The binder covers a mostly helical surface of an Hpt domain-containing protein from Paraburkholderia, where a patch of leucine and methionine lies beside a stretch rich in basic side chains. The binder itself is a helical minibinder of 88 residues. Nothing here is measured in a laboratory: the structures and the effects on binding are all computed.

Target sequence: MADGWTRVLAEGPGDLQTMLLQSVQADLRAALDAVDLDDASRVAYLAHRLKGSARLAGDEPALALCASLEKVAQASDIGHVRLLLMQAERAFGIALRARGDPTS

Starting binder: SEEEENEFAYRVLKSVLERGVGGLDEVLREVLRVADGSRDRRKLAFLLEVAHVLLYIWQSGAEVFFETVRDQVPERLRRVIEEARREA

Here is the predicted structure of the unmutated complex.
């Protein structure tokens, strides 16, 4: 199943891949905001969304990090969550961390 | 239309609540069909939201979703999900 979706996303219209990347960027930003608000349940929800996005993209390193992120968020370990969110940003291969932040 | 989008979401959500992964494949195929033939980014965004909810329910269970996550889903989709739950 995951391999089929990876191929469909890679061979499908560019708008689909762009929409998925935009969704990941928005979810990462919202998760960082939720960490700042100490809202562990929202972080856990967004981590689960990011895990789903990694699965759709077929990005196994990102999937593993998002699964860890979800577990840590469910345990309400906000400090560890922040660290894993930064790693997940890198793992998705997406250069953008926030609304126009020029990390690349 | 929004009515057609809601009916599609209802059908696949009900399917996943009853049977699992099959509804997720249908959502992905519809997302691809829309992307091929449409510039309707709002419809694409809605269908991606549906896919995320289906993944959550499939991976973590409907009970966990309804107890912990339901209120974080956009209201339009939440109403569809609750209707599907009642009928499943």
């Amino acid at each position: 199943m995951a391999d089929g979706w990876t191929r469909v996303l890679a061979e499908g219209p560019g708008d689909l891949q762009t929409m998925l990347l935009q969704s990941v960027q928005a979810d990462l930003r919202a998760a960082l905001d939720a960490v700042d608000l100490d809202d562990a349940s929202r972080v856990a929800y967004l981590a689960h969304r990011l895990k789903g996005s990694a699965r759709l993209a077929g990005d196994e390193p990102a999937l593993a990090l998002c699964a860890s992120l979800e577990k840590v968020a469910q345990a309400s370990d906000i400090g560890h969550v922040r660290l894993l969110l930064m790693q997940a940003e890198r793992a998705f291969g997406i250069a953008l961390r926030a609304r126009g932040d020029p990390t690349s | 239309s929004e009515e057609e989008e809601n009916e599609f979401a209802y059908r696949v959500l009900k399917s996943v609540l009853e049977r699992g992964v099959g509804g997720l494949d249908e959502v992905l195929r519809e997302v691809l069909r829309v992307a091929d033939g449409s510039r309707d980014r709002r419809k694409l965004a809605f269908l991606l939201e549906v896919a995320h909810v289906l993944l959550y329910i499939w991976q973590s269970g409907a009970e966990v979703f309804f107890e912990t996550v339901r209120d974080q889903v956009p209201e339009r989709l939440r109403r569809v999900i609750e209707e599907a739950r009642r009928e499943a």

Each step mutates the parent, meaning the best design so far. Mutations always belong to the binder, and target residues are marked as such.

## Step 1: G22P

Problem: Imagine a binder that differs from the starting design only by G22P. How does its predicted affinity compare?

Solution: It is roughly unchanged, so the parent stays. Position 22 sits in a loop, where neither flexible glycine nor rigid proline makes lasting contact with the target.

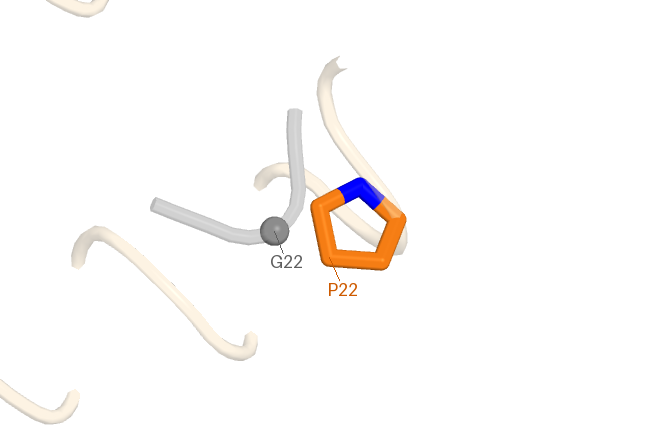
G22P is shown with the old residue gray and the new one orange; target residues, blue in other close-ups, are too distant to appear. These views use one predicted model apiece and draw its polar contacts as dashes; the description keeps to bonds found in a majority of the models.

## Step 2: L28H+L55K

Problem: Would L28H+L55K help or hurt the interaction?

Solution: It is predicted to hurt badly and is dropped. In the parent, L28 on helix 2 rests against target W5, and L55 on helix 3 against target W5, G52 and L56. The variant cannot be placed reliably on the target. Polar replacements probably suit this greasy patch poorly, but neither mutation can be blamed alone.

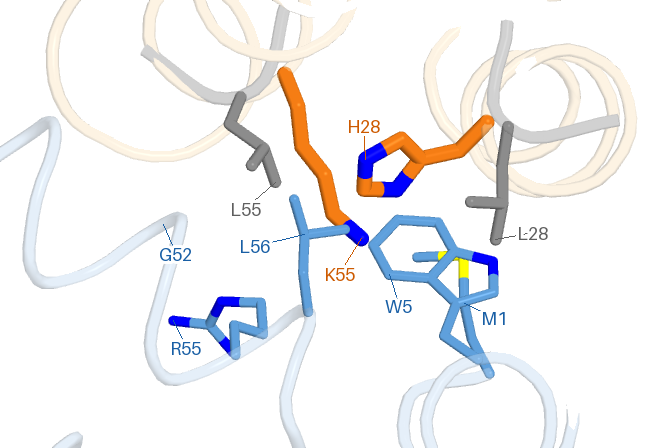
L28H+L55K is overlaid on the parent's pose, beside target M1, W5, G52, R55 and L56.

## Step 3: L44I+W58R

Problem: Which is expected to bind more tightly, L44I+W58R or the parent?

Solution: The variant, by a wide margin, and it becomes the parent. On helix 3, L44 touches only target M19, whereas I44 also reaches D15 and L16. Binder L32, A35 and L48 gain packing against target L56, L16 and L20, respectively.

R58 gives up the tryptophan's contact with target M1 and sits near the like charge of target R55, which loses its hydrogen bond with binder Q59. Better hydrophobic packing plausibly outweighs these costs, though neither mutation is tested alone.

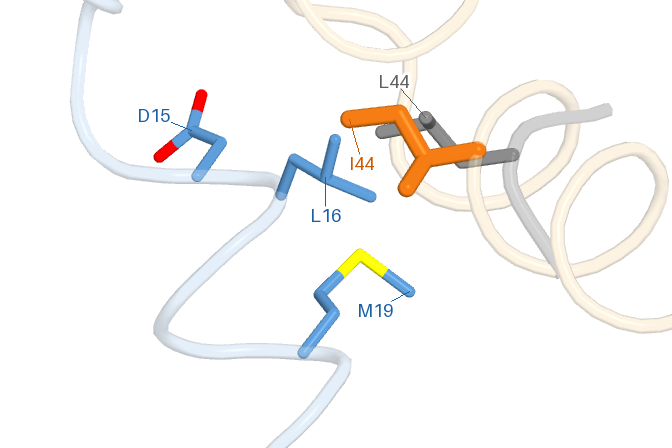
L44I is shown with target D15, L16 and M19.

## Step 4: L55H

Problem: Does the L55H variant bind more tightly than the parent?

Solution: No, it is predicted to bind less tightly, so leucine stays. L55 lies against target G52 and L56. Histidine keeps the G52 contact, touches target W5 and hydrogen-bonds to target H48, but leaves L56. Binder Q59 also loses a hydrogen bond to target K51. The gains apparently fail to cover the losses.

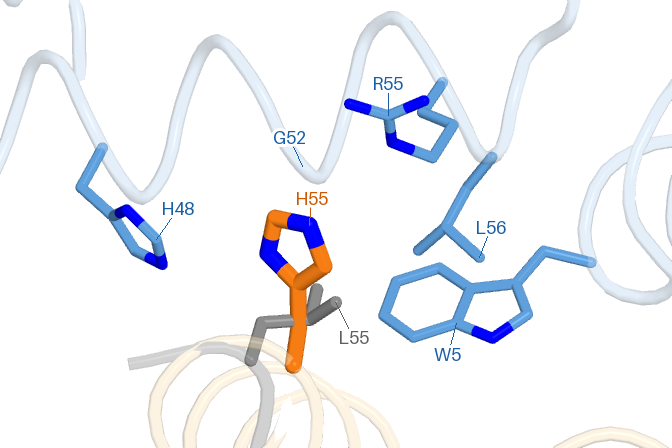
L55H appears among target W5, H48, G52, R55 and L56.

## Step 5: Y56T

Problem: Would Y56T make a stronger or a weaker candidate?

Solution: Weaker, the prediction suggests, and it is set aside. Y56 on helix 3 leans on target H48. Threonine keeps that contact and even adds a hydrogen bond to it, so the broad aromatic ring may supply packing that a small side chain cannot.

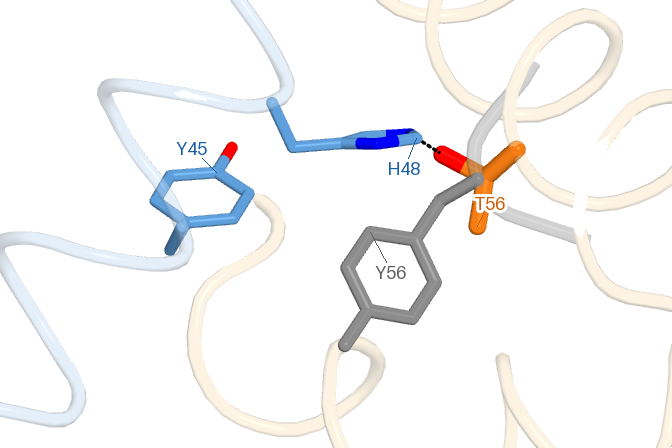
Y56T is drawn beside target Y45 and H48.

## Step 6: H52S

Problem: Suppose the only change is H52S. How does affinity compare?

Solution: Predicted affinity is far lower, and the parent stands. H52 on helix 3 nestles against target R49 and S53, while the serine variant has no dependable bound arrangement. Serine may be too short to fill this space.

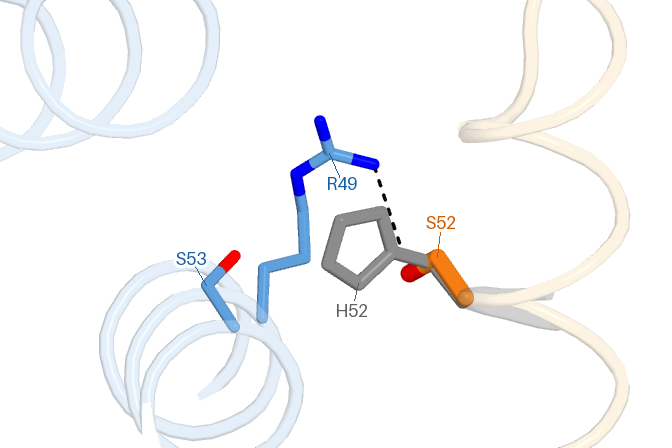
H52S is shown with target R49 and S53.

## Step 7: E49S+L55F

Problem: Does E49S+L55F help or hurt binding?

Solution: It hurts predicted binding greatly and is discarded. The parent's E49, on helix 3, forms a salt bridge with target R49, and L55 fits against target G52 and L56. The variant's placement is too uncertain to assign contacts. The missing charge, the bulkier ring or both could be responsible.

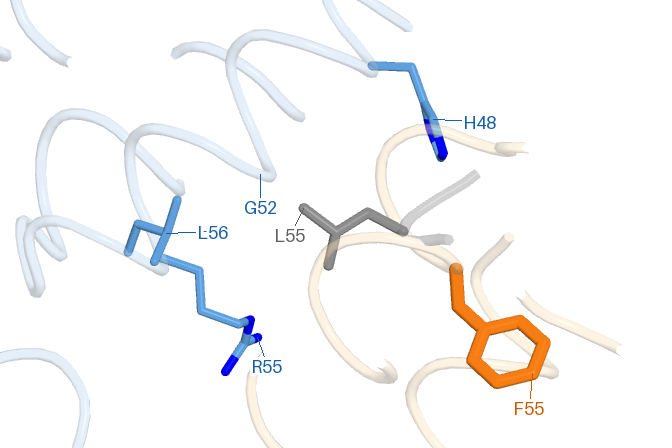
L55F, one mutation of the pair, appears with target H48, G52, R55 and L56.

## Step 8: D36A

Problem: Between D36A and the parent, which binds more tightly?

Solution: The D36A variant is predicted to, and it is carried forward. On helix 2, D36 lies against target V8 and L16. Alanine touches only V8, and binder H52 loses contact with target S53. Since contacts shrink, the benefit probably comes from removing a charge from nonpolar surroundings, or from alanine's preference for helices.

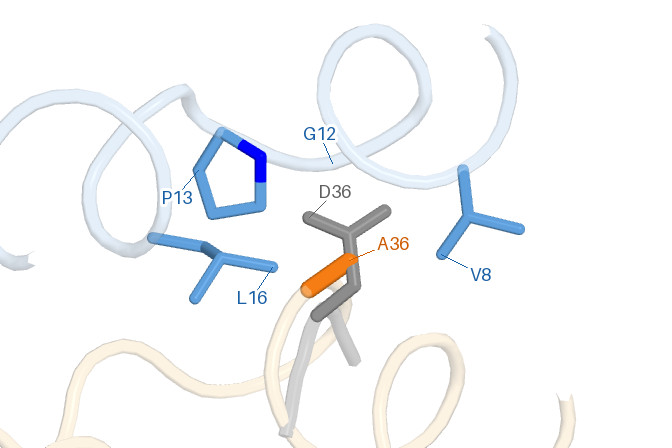
D36A is drawn with target V8, G12, P13 and L16.

## Step 9: Y56Q

Problem: Is binding tighter with Y56Q than in the parent?

Solution: No, it is computed to be looser, so tyrosine remains. Glutamine still touches target H48, binder H52 regains target S53, and binder Q72 adds a backbone hydrogen bond to target Y45. These contacts do not explain the decline, but together with Y56T it suggests that the ring matters.

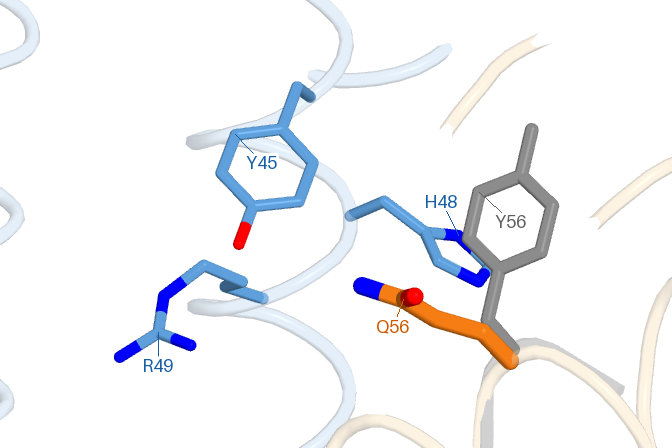
Y56Q sits beside target Y45, H48 and R49.

## Step 10: L55D

Problem: Is the L55D variant a stronger or a weaker candidate?

Solution: Much weaker, by prediction, and it is dropped. Aspartate trades leucine's packing against target W5, G52 and L56 for a salt bridge with target R55. Binder R41 gains a salt bridge with target D15, but binder D25 and Q59 lose their contacts with target W5 and K51, respectively. Holding a carboxylate against a nonpolar patch likely costs more than the ion pairs return.

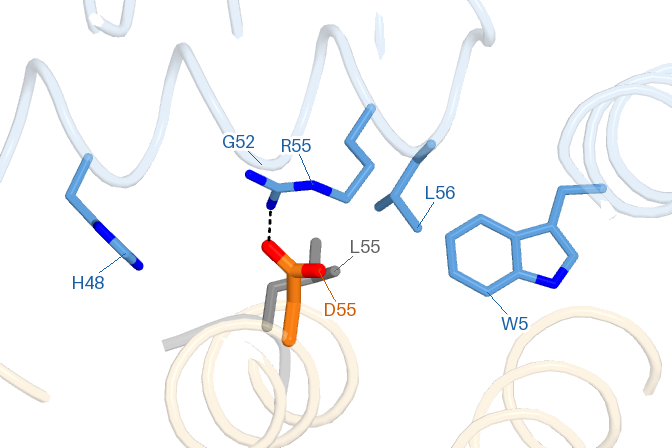
L55D is shown among target W5, H48, G52, R55 and L56.

## Step 11: E49D

Problem: Picture the parent with just E49D added. What happens to affinity?

Solution: Modelled affinity is comparable, and E49 is kept. The shorter acid preserves the salt bridge with target R49, while binder H52 picks up contacts with target G52 and S53. Charge seems to matter more than reach here.

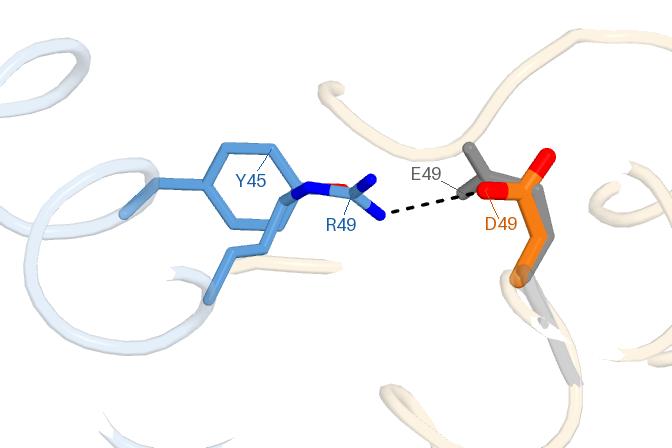
E49D appears with target Y45 and R49.

## Step 12: S60Y

Problem: Would S60Y help or hurt at the interface?

Solution: It is predicted to help, and the variant becomes the parent. In the previous parent, S60 on helix 3 has no stable partner. Tyrosine lies against target H48 and hydrogen-bonds to target E70 and Q74, while binder Y56 gains contact with target Y45. The long ring apparently adds packing and carries a hydroxyl to groups beyond serine's reach.

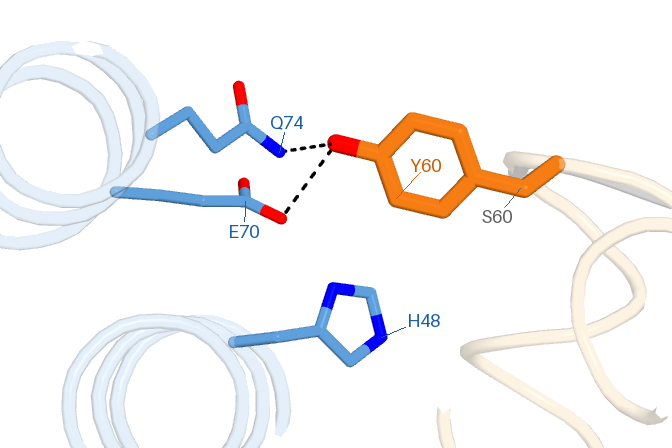
S60Y is drawn with target H48, E70 and Q74.

## Step 13: L32I

Problem: Compare L32I with the parent: which holds the target more tightly?

Solution: Neither; they are predicted to be equivalent, and L32 stays. Both isomers meet target L56 from helix 2, so either hydrophobic shape seems adequate. Binder Y60 loses contact with target H48 at no evident cost.

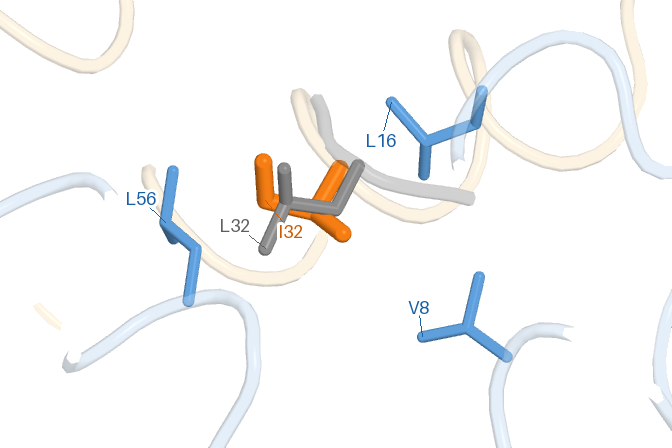
L32I is shown near target V8, L16 and L56.

## Step 14: R33E

Problem: Does R33E tighten binding relative to the parent?

Solution: No, predicted binding is about as tight, and the parent is unchanged. R33 on helix 2 only grazes target V8, and glutamate finds no lasting partner. The position is probably too peripheral for a charge reversal to matter.

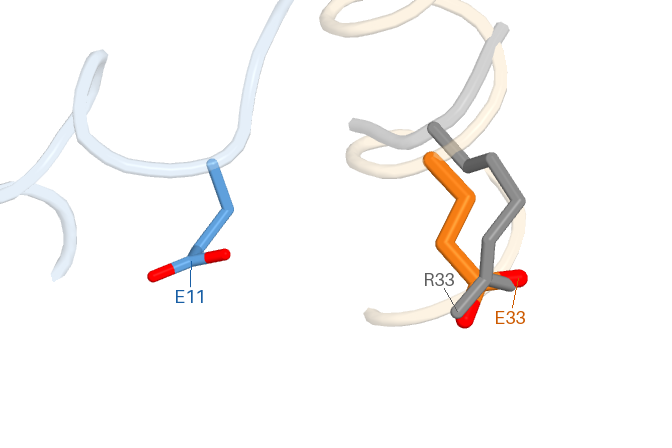
R33E appears with target E11.

## Step 15: L55N

Problem: Would L55N give a stronger or a weaker binder?

Solution: Neither, as modelled, so leucine is retained. Asparagine replaces the packing against target G52 and L56 with glancing contacts to target W5, H48 and G52. Binder R41 gains contacts with target D15 and T18, and binder H52 a backbone hydrogen bond to target H48, which binder Y60 no longer packs against. These shifts may balance out. The contrast with similarly sized aspartate suggests that charge is harder to accommodate here than polarity.

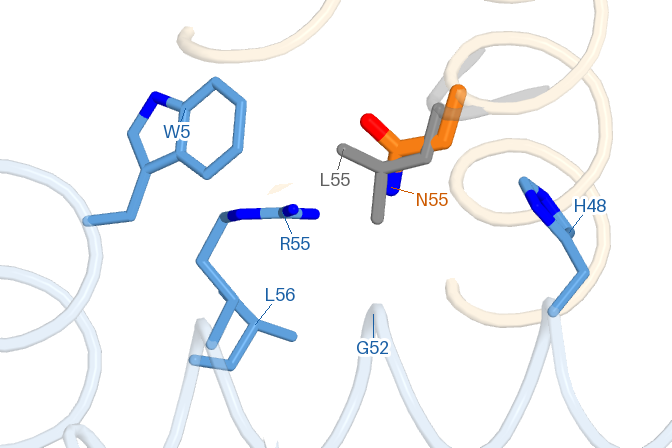
L55N is drawn among target W5, H48, G52, R55 and L56.

## Step 16: H52Q

Problem: If H52Q is the only difference, how does affinity compare?

Solution: It is expected to be roughly the same, and the parent stays. Glutamine rests against target R49 as histidine does, adding hydrogen bonds to that residue's backbone and to target S53. Similar reach and polarity probably make it a fair substitute.

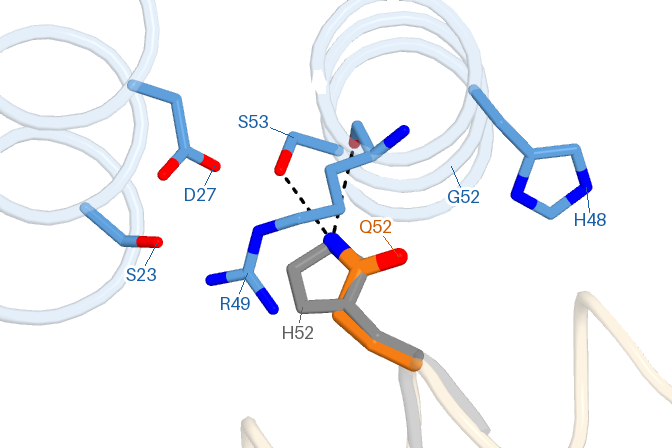
H52Q is shown with target S23, D27, H48, R49, G52 and S53.

## Step 17: H52D

Problem: Does H52D help or hurt the interaction?

Solution: It hurts severely in the prediction and is rejected. Aspartate keeps the contact with target R49, forms a salt bridge with it and makes a backbone hydrogen bond to target H48. However, binder L48 parts from target L20, and binder L55 from target G52 and L56. The short acid may satisfy its charge at the expense of neighboring packing.

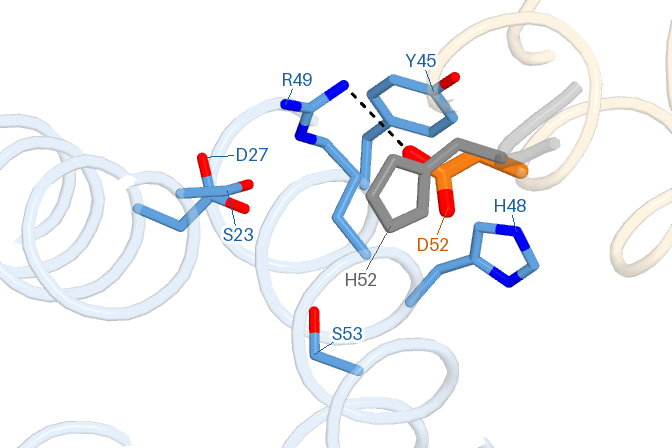
H52D appears with target S23, D27, Y45, H48, R49 and S53.

## Step 18: H52K

Problem: Which binds more tightly, the H52K variant or the parent?

Solution: Neither has a predicted edge, and histidine is kept. Lysine maintains contact with target R49, hydrogen-bonds to target S23 and S53, and forms a salt bridge with target D27. Repulsion from target R49 may cancel these gains.

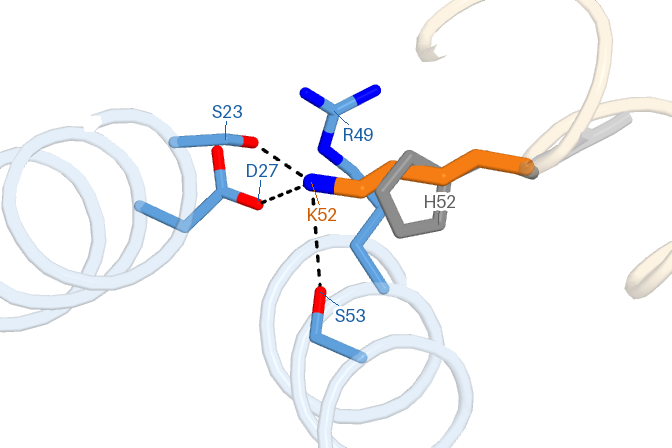
H52K is drawn beside target S23, D27, R49 and S53.

## What the target wants

The best design overall comes from step 12. It carries D36A+L44I+W58R+S60Y and is predicted to bind far better than the starting binder.

Final binder: SEEEENEFAYRVLKSVLERGVGGLDEVLREVLRVAAGSRDRRKIAFLLEVAHVLLYIRQYGAEVFFETVRDQVPERLRRVIEEARREA

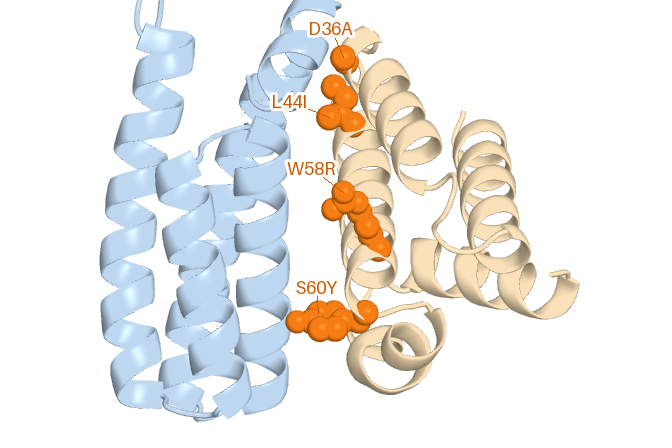
The whole final complex shows the target in pale blue, the binder in pale orange and the side chains that differ from the start as orange spheres.

The predictions favor a nonpolar face against target V8, L16, M19, L20 and L56, supplied by binder L32, A35, A36, I44, L48 and L55. Alanine is preferred to aspartate at 36. Position 55 accepts leucine or asparagine, but fares worse with histidine and much worse with aspartate.

Along the target's basic stretch, they favor an acid of either length at binder position 49, and histidine, glutamine or lysine at 52. Tyrosines at 56 and 60 lie against target H48, with Y60 also reaching target E70 and Q74. Binder R41, Q59, V69 and Q72 add contacts that no mutation tests directly, and the value of R58 alone is unknown.

The predictions argue against serine or aspartate at 52, against trading the ring at 56 for threonine or glutamine, and against gaining a salt bridge at the price of hydrophobic packing.